The starting design was a 92-residue minibinder that set a four-stranded sheet and its second helix against a J domain-containing protein from Hyphomicrobiales. Nothing was assayed: all structures and effects on binding are a model's predictions.

Target: MTDTSAEQLDWVVWNGSLGVSDKVAIGRVEIVDGVRMACLAPPYDVVGPFSLDELETQGRIAFGACFVMSLQRWKEDQVELRLEGRKQRAAFQKMFDFDEDDNQEHRETLELPLEGALEPAEIKSAFRRLAKTAHPDAGGSAEDYRRIAEARDALLAQFEGAS

Starting binder: SVYTKGEDENFEVRVKAKPKRGGRPASYTVAIKPKDEEEPEFFKFRAEPGEELDEEVVERLLKEIEEKYKDNPKLLELVEKAVKLALIWLNR

The two are predicted to dock like this:
């Protein structure tokens, strides 16, 4: 029989997108319908609520884009976490690359010059050129077609009154 | 950039927080994706020039999202937690 409890142990919180970790303690614990629900201690108190029983049993629990882990699991899982971190970072970068504020990302998507004046006709022509190979009928992916269409629309919207 | 995520049975929320850099202001971009749809909705929020991301910026961002999703308090909680966690990681 051990005296060790999750509330007395140090745990690890890991963020895969940054590939970083920090030591953390369990903070508030409440019993909800017979289940111990916990949050981490400050400054990580927004991590939670999660099942403390599950964390203790599995040694690891997911919360958002983080894992909360025992020190043992942290040491054992290093190869897995490195691979997972690369996957998470790539997925996030792909989702957010389109939403950059300046024109350069949209221009790059349409293979337009990154700077300088553009005419609506140039934007429409670049879209039509790329659509020929990006359309699902031509073997392209629906995702690629949506990306070039959204870039076209964003650039055209900047030319108020464009036809 | 710092990325965080929140999720429940109906929504996936993803957050990108960027510190100020190269004359560009710091910013949040929040993607809210209903799980029964293909595309997320994006909310972009920029801090003032020279301003770092902090709790005041978070409050302004949350207010904008709240106006559109005021009838979904669970979604608002997911967004709030993801945005605040991004702030913690950015400041680490």
């Amino acid at each position: 029989m051990t005296d060790t409890s999750a509330e007395q142990l140090d745990w690890v919180v890991w963020n895969g997108s940054l590939g970083v970790s920090d030591k953390v303690a369990i903070g508030r614990v409440e019993i909800v319908d017979g289940v111990r629900m916990a949050c981490l201690a400050p400054p990580y108190d927004v991590v939670g609520p999660f099942s403390l029983d599950e964390l203790e049993t599995q040694g690891r629990i997911a919360f958002g884009a983080c894992f909360v882990m025992s020190l043992q699991r942290w040491k054992e899982d290093q190869v897995e976490l490195r691979l997972e971190g690369r996957k998470q970072r790539a997925a996030f970068q792909k989702m957010f690359d389109f939403d950059e504020d300046d024109n350069q990302e949209h221009r790059e998507t349409l293979e337009l010059p990154l700077e300088g004046a553009l005419e609506p006709a140039e934007i429409k022509s670049a879209f039509r050129r790329l659509a020929k190979t990006a359309h699902p009928d031509a073997g392209g992916s629906a995702e690629d077609y949506r990306r070039i269409a959204e870039a076209r629309d964003a650039l055209l919207a900047q030319f108020e009154g464009a036809s | 950039s710092v990325y965080t995520k929140g999720e429940d049975e109906n929504f996936e929320v993803r957050v990108k927080a960027k510190p100020k850099r190269g004359g560009r202001p710091a910013s949040y971009t929040v993607a809210i994706k209903p799980k029964d749809e293909e595309e997320p909705e994006f909310f972009k929020f920029r801090a003032e020039p020279g301003e770092e991301l902090d709790e005041e910026v978070v409050e302004r961002l949350l207010k904008e999202i709240e106006e559109k999703y005021k009838d979904n308090p669970k979604l608002l909680e997911l967004v709030e937690k993801a945005v605040k966690l991004a702030l913690i990681w950015l400041n680490r």

The binder's sheet covered a hydrophobic helical patch, target F92, M95 and F96, using Y3, R14 and F42 among others. Nearby, binder K16 and R46 formed salt bridges with target D99 and D101. On binder helix 2, L85 and I88 lay against the target loop holding Y44, V46 and V47, while W89 nestled among target V13, N15, V20, Y44 and C66.

## Candidate 1

With R46V, L85M and W89F, the binder's predicted hold on the target was unchanged. Strand 4 lost its salt bridge to target D101. On helix 2, M85 reached target F63, while the smaller F89 lost target V20. Gains and losses may have cancelled, and the starting design remained the parent.

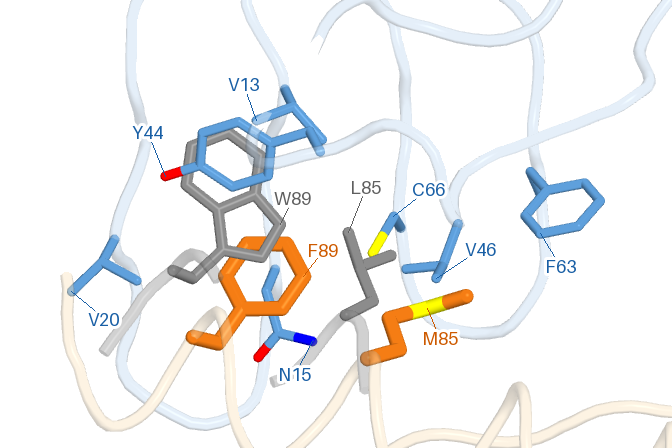
W89F and L85M near target V20, Y44 and F63, with old side chains gray, new ones orange and target residues blue. In every panel, a dashed line is a polar contact in that particular model; the text follows the consensus of the predictions, so the two can differ.

## Candidate 2

Introduced into this binder, T4A and L85V were a neutral change for modelled binding. Position 4, on strand 1, only grazed the target either way. The shorter V85 lost target V47, but binder I88 picked up target V46, perhaps compensating.

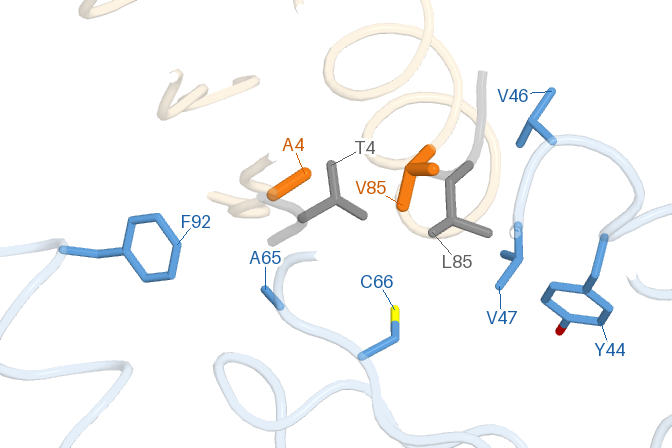
L85V and T4A with target V46, V47, A65 and F92.

## Candidate 3

Following E38A and F42Y, computed affinity stayed about level with the parent's. Loop position 38 made no lasting contact. On strand 4, Y42 kept the aromatic packing, added target F98 and hydrogen-bonded to the backbone of target M95, without evident benefit.

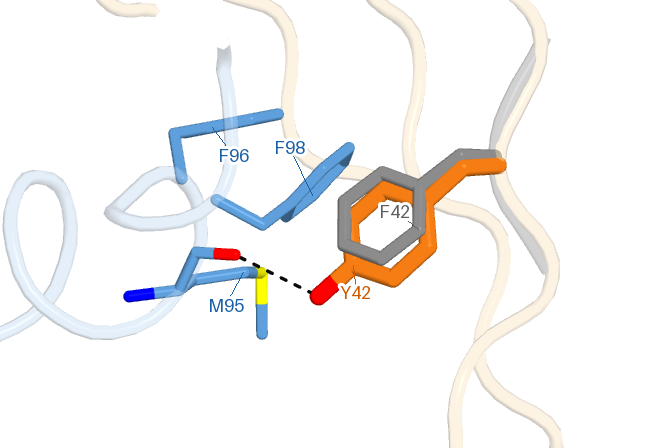
F42Y beside target M95, F96 and F98, with the old binder overlaid on the new pose.

## Candidate 4

The short version for V2D, R14Q and K44E: much worse predicted binding. Q14 kept its packing partners, but D2 on strand 1 let go of target L18, and E44 on strand 4 put a negative charge near target D99. The binder shifted, and its Y3 lost a backbone hydrogen bond to target S17. Lost packing and repulsion could both have contributed.

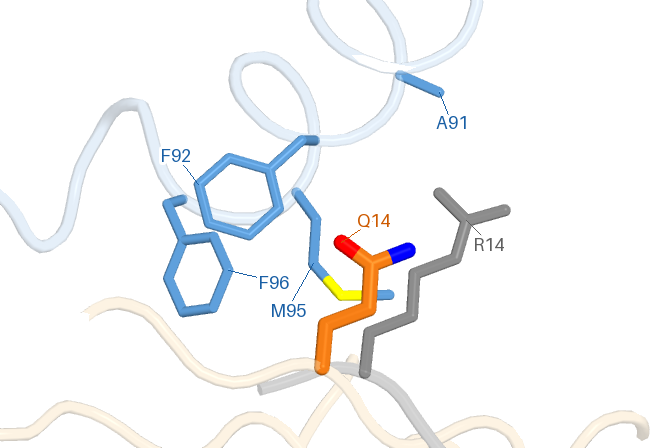
R14Q facing target A91, F92, M95 and F96.

## Candidate 5

T4I, R14M and R46Q probably impaired binding, going by the prediction. I4 stayed peripheral and M14 still covered the hydrophobic patch, while Q46 lost the salt bridge to target D101. Candidate 1 had tolerated losing that bridge, so it is not a sufficient explanation.

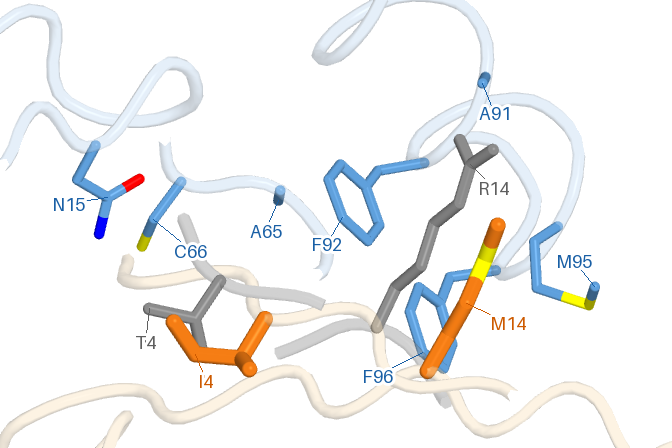
R14M and T4I with target N15, F92, M95 and F96.

## Candidate 6

One would expect the R14L and R24N variant to bind about as tightly as the parent. On strand 2, leucine met target F92, M95 and F96 as arginine had, suggesting that this spot did not need a charge. Loop position 24 had no stable partner before or after.

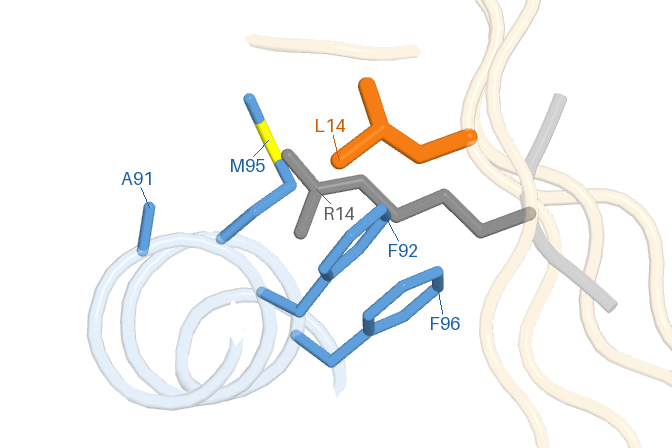
R14L against target A91, F92, M95 and F96.

## Candidate 7

With T4V, K16S and E39T, the binder's modelled hold loosened. V4 remained marginal, and T39, in a loop, gained target F98. On strand 2, S16 still touched target F96 but had no charge to pair with target D99, a plausible cause of the decline.

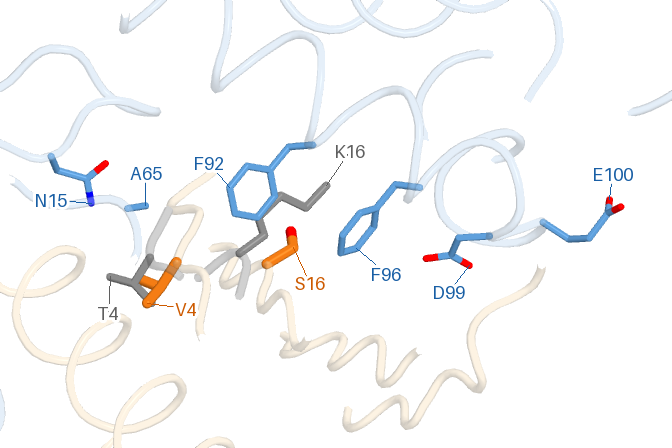
K16S and T4V with target F92, F96 and D99.

## Candidate 8

Introduced together, K16F and F42W were a predicted setback for binding. W42 found the same partners as phenylalanine despite its bulk. F16 kept target F96 but gave up the bridge to target D99, again hinting that position 16 needed a positive charge.

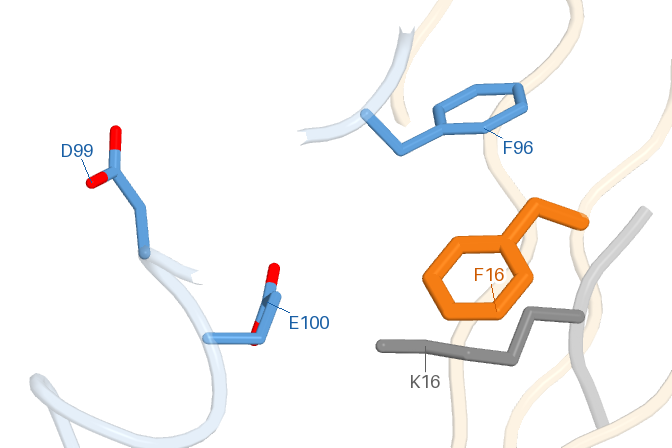
K16F near target F96, D99 and E100.

## Candidate 9

Following K5G and F42H, computed affinity decreased relative to the parent. On strand 1, G5 traded packing against target G64 and F92 for a backbone hydrogen bond with target A65. H42 bonded to the backbone of target M95 but no longer packed against it or target F96. The polar contacts apparently did not repay the lost packing.

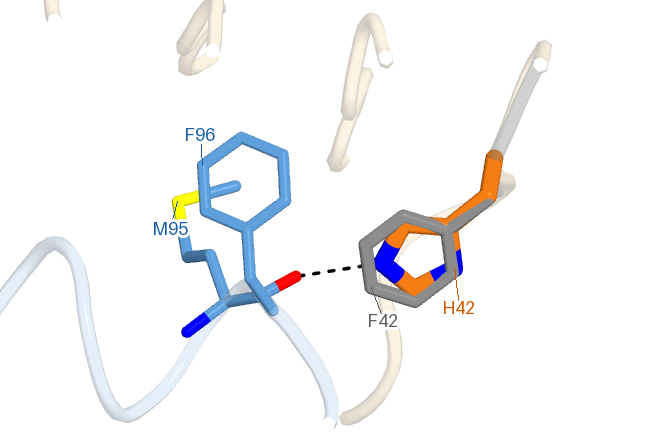
F42H beside target M95 and F96, with the old binder overlaid on the new pose.

## Candidate 10

In short, R14W and K16R gave better predicted binding, and this became the parent. The broad indole of W14 covered target A91 as well as F92, M95 and F96. R16 hydrogen-bonded to the backbone of target F96 and paired with target D102 instead of D99. Both suit a hydrophobic patch with an acidic edge, though neither can be credited alone.

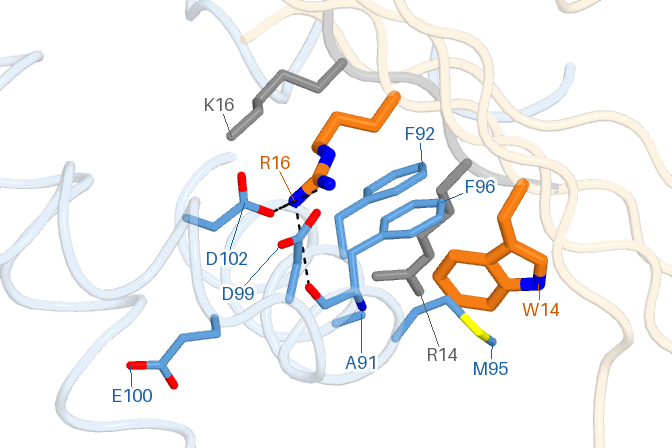
R14W and K16R with target A91, F92, M95, F96, D99 and D102.

## Candidate 11

R16Y, R24N and K81E probably impaired binding, as modelled. Y16 gained packing but lost its salt bridge and hydrogen bond. In the new parent, R24 paired with target E105 and E108, which neutral asparagine could not do. On helix 2, E81 lost lysine's hydrogen bond to the backbone of target G48. Removing three positive charges likely suited this acidic target poorly.

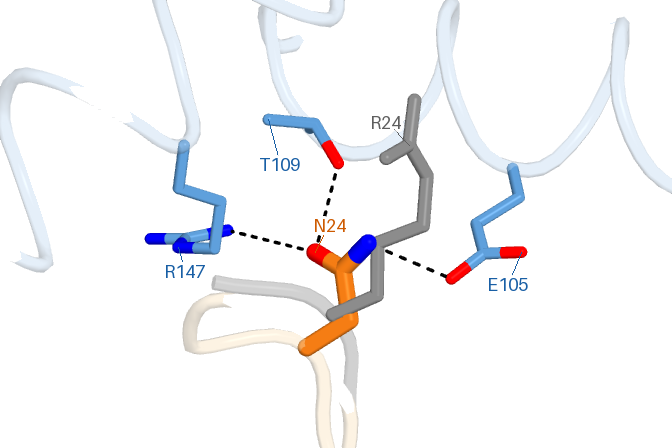
R24N near target E105, T109 and R147, with the old binder overlaid on the new pose.

## Candidate 12

One would expect the K5E, R24K and K81V variant to bind far more weakly than the parent. E5 exchanged target G64 for F92, and K24 kept only the bridge to target E108. V81 reached target F63 but had no side-chain donor for target G48. Lost polar contacts and a more negative binder may have combined.

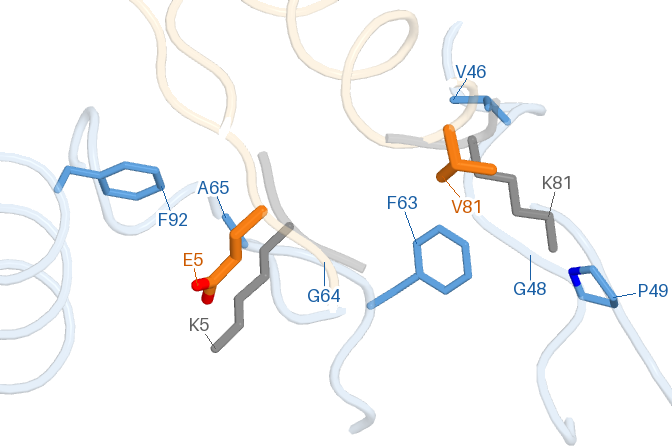
K5E and K81V with target G48, F63, G64, A65 and F92.

## Candidate 13

With Y3F, W14Y and R24K, the predicted grip on the target loosened. Lacking the hydroxyl, F3 on strand 1 lost a hydrogen bond to target Q93. The smaller Y14 missed target A91, and K24 disengaged from target E105 and E108. Any of these could have mattered.

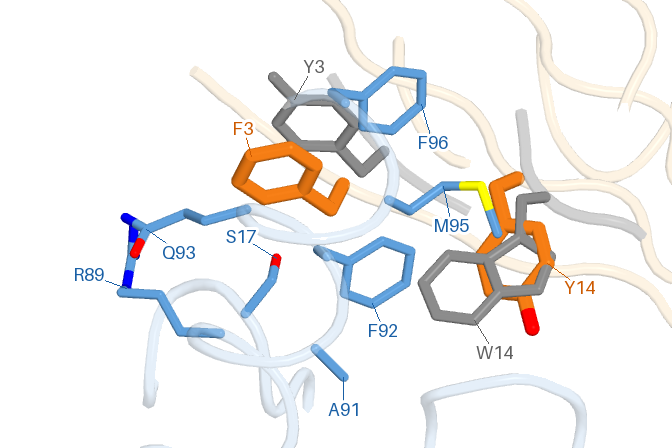
Y3F and W14Y with target S17, A91, F92 and Q93.

## Candidate 14

Introduced into the parent, G6L, P40L and E64I were an improvement for computed binding, and all were carried forward. L6 gave strand 1 a hydrophobic side chain against target F63, and neighbouring K5 gained a backbone hydrogen bond with target A65. L40, in a loop, touched target M95 as proline had, while I64 on helix 1 stayed off the interface. L6 offers the most visible explanation, but was never tested alone.

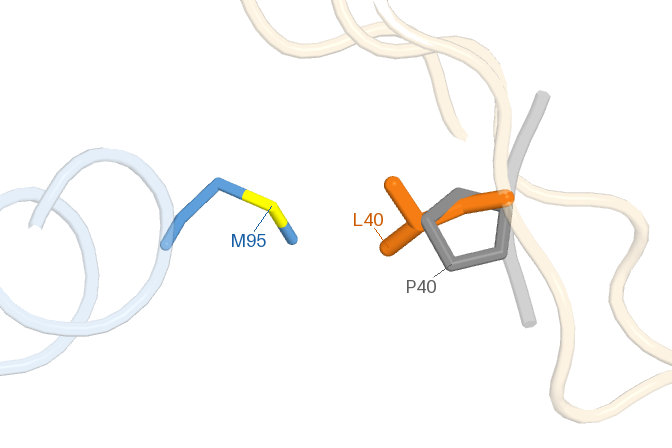
P40L beside target M95.

## Candidate 15

Following Y3F and W14Y, predicted affinity decreased against the new parent. F3 kept its backbone bond to target S17 but lost the one to target N15, and Y14 again fell short of target A91. With binder R24 untouched, this pair of aromatic substitutions appeared costly in itself.

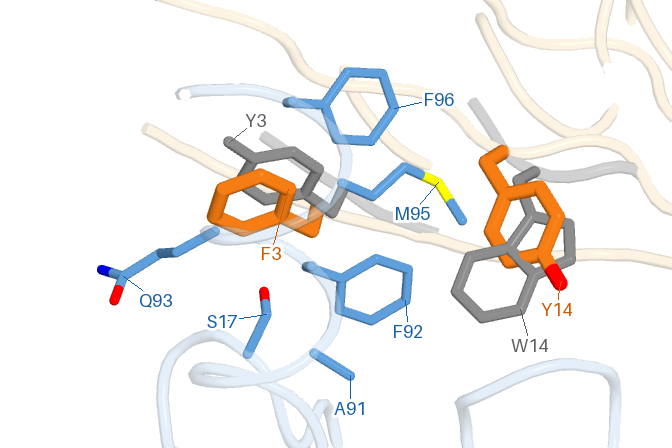
Y3F and W14Y with target S17, A91, M95 and F96.

## Candidate 16

The short version for R16K, K81R and W89E: far worse expected binding. K16 and R81 preserved charge and their main contacts. E89 held only target N15, abandoning target V13, W14, V20 and Y44. Putting a carboxylate in this largely hydrophobic site was the likeliest problem, since phenylalanine had been tolerated there.

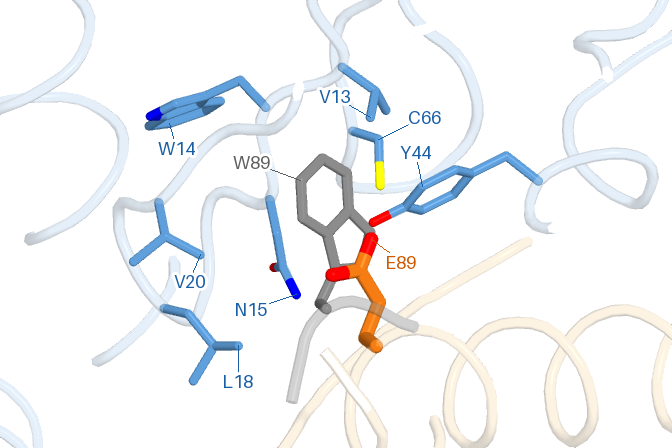
W89E among target V13, W14, N15, V20 and Y44.

## Candidate 17

W14Y and V15L probably impaired binding, and by a large predicted margin. This time Y14 lost both target A91 and F92, and binder F42 came off target M95. Position 15, on strand 2, hardly met the target with either side chain, so the contacts do not fully explain the size of the drop.

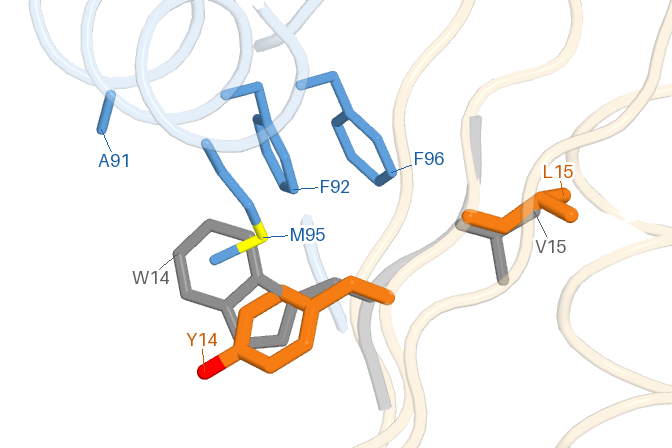
W14Y and V15L facing target A91, F92, M95 and F96.

## Candidate 18

One would expect the R16K, K44R and K81R variant to bind more weakly than the parent. Although every charge was conserved, K16 lost the bridge to target D99, and R44 lost those to target D99 and D102. R81 added a bond to the backbone of target V46, apparently too little to compensate. Side-chain geometry seemed to matter alongside charge.

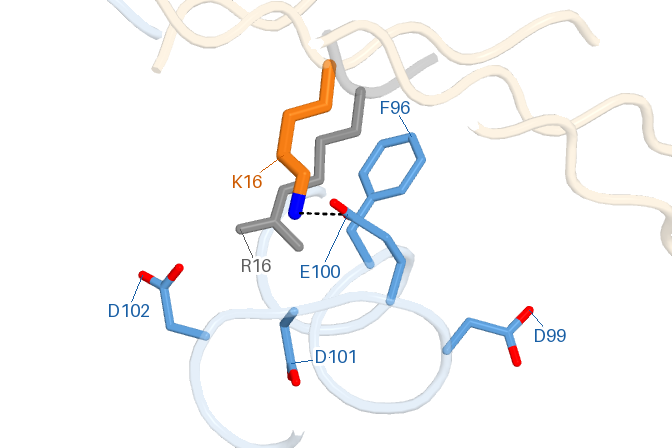
R16K near target F96, D99 and D102.

## The resulting design and what the predictions favor

Candidate 14 was the best overall, carrying G6L, R14W, K16R, P40L and E64I. It was predicted to bind far better than the start, with a confidently modelled interface.

Final binder: SVYTKLEDENFEVWVRAKPKRGGRPASYTVAIKPKDEEELEFFKFRAEPGEELDEEVVERLLKIIEEKYKDNPKLLELVEKAVKLALIWLNR

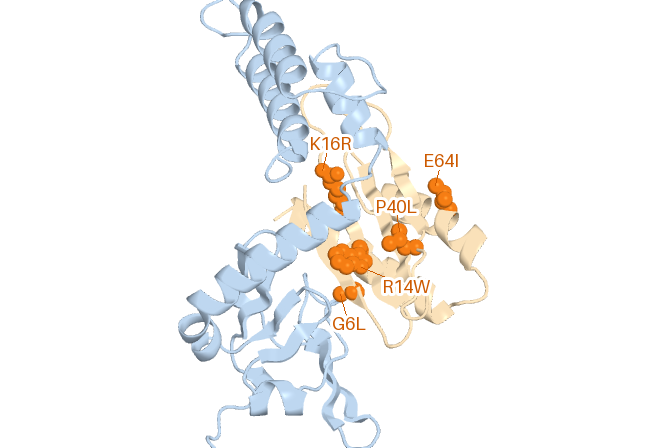
The final complex, with the target pale blue, the binder pale orange and side chains that differ from the start as orange spheres.

The predictions favor broad coverage of two hydrophobic areas. Over target A91, F92, M95 and F96, that means binder W14 supported by aromatics at 3 and 42. Around target V13, V20, Y44 and V46, it means an aromatic at binder position 89 and nonpolar side chains at 85 and 88. Strand 1 adds backbone hydrogen bonds, with V2 against target L18 and L6 against target F63.

They also favor positive charge facing target D99 to E105, especially binder R16 and K44, and a donor such as binder K81 for the backbone of target G48. Because substitutions came in groups, individual preferences remain inferences. With that caveat, the predictions argue against acids at binder positions 2, 5, 44, 81 and 89, an uncharged residue at 16, and trading binder W14 for tyrosine.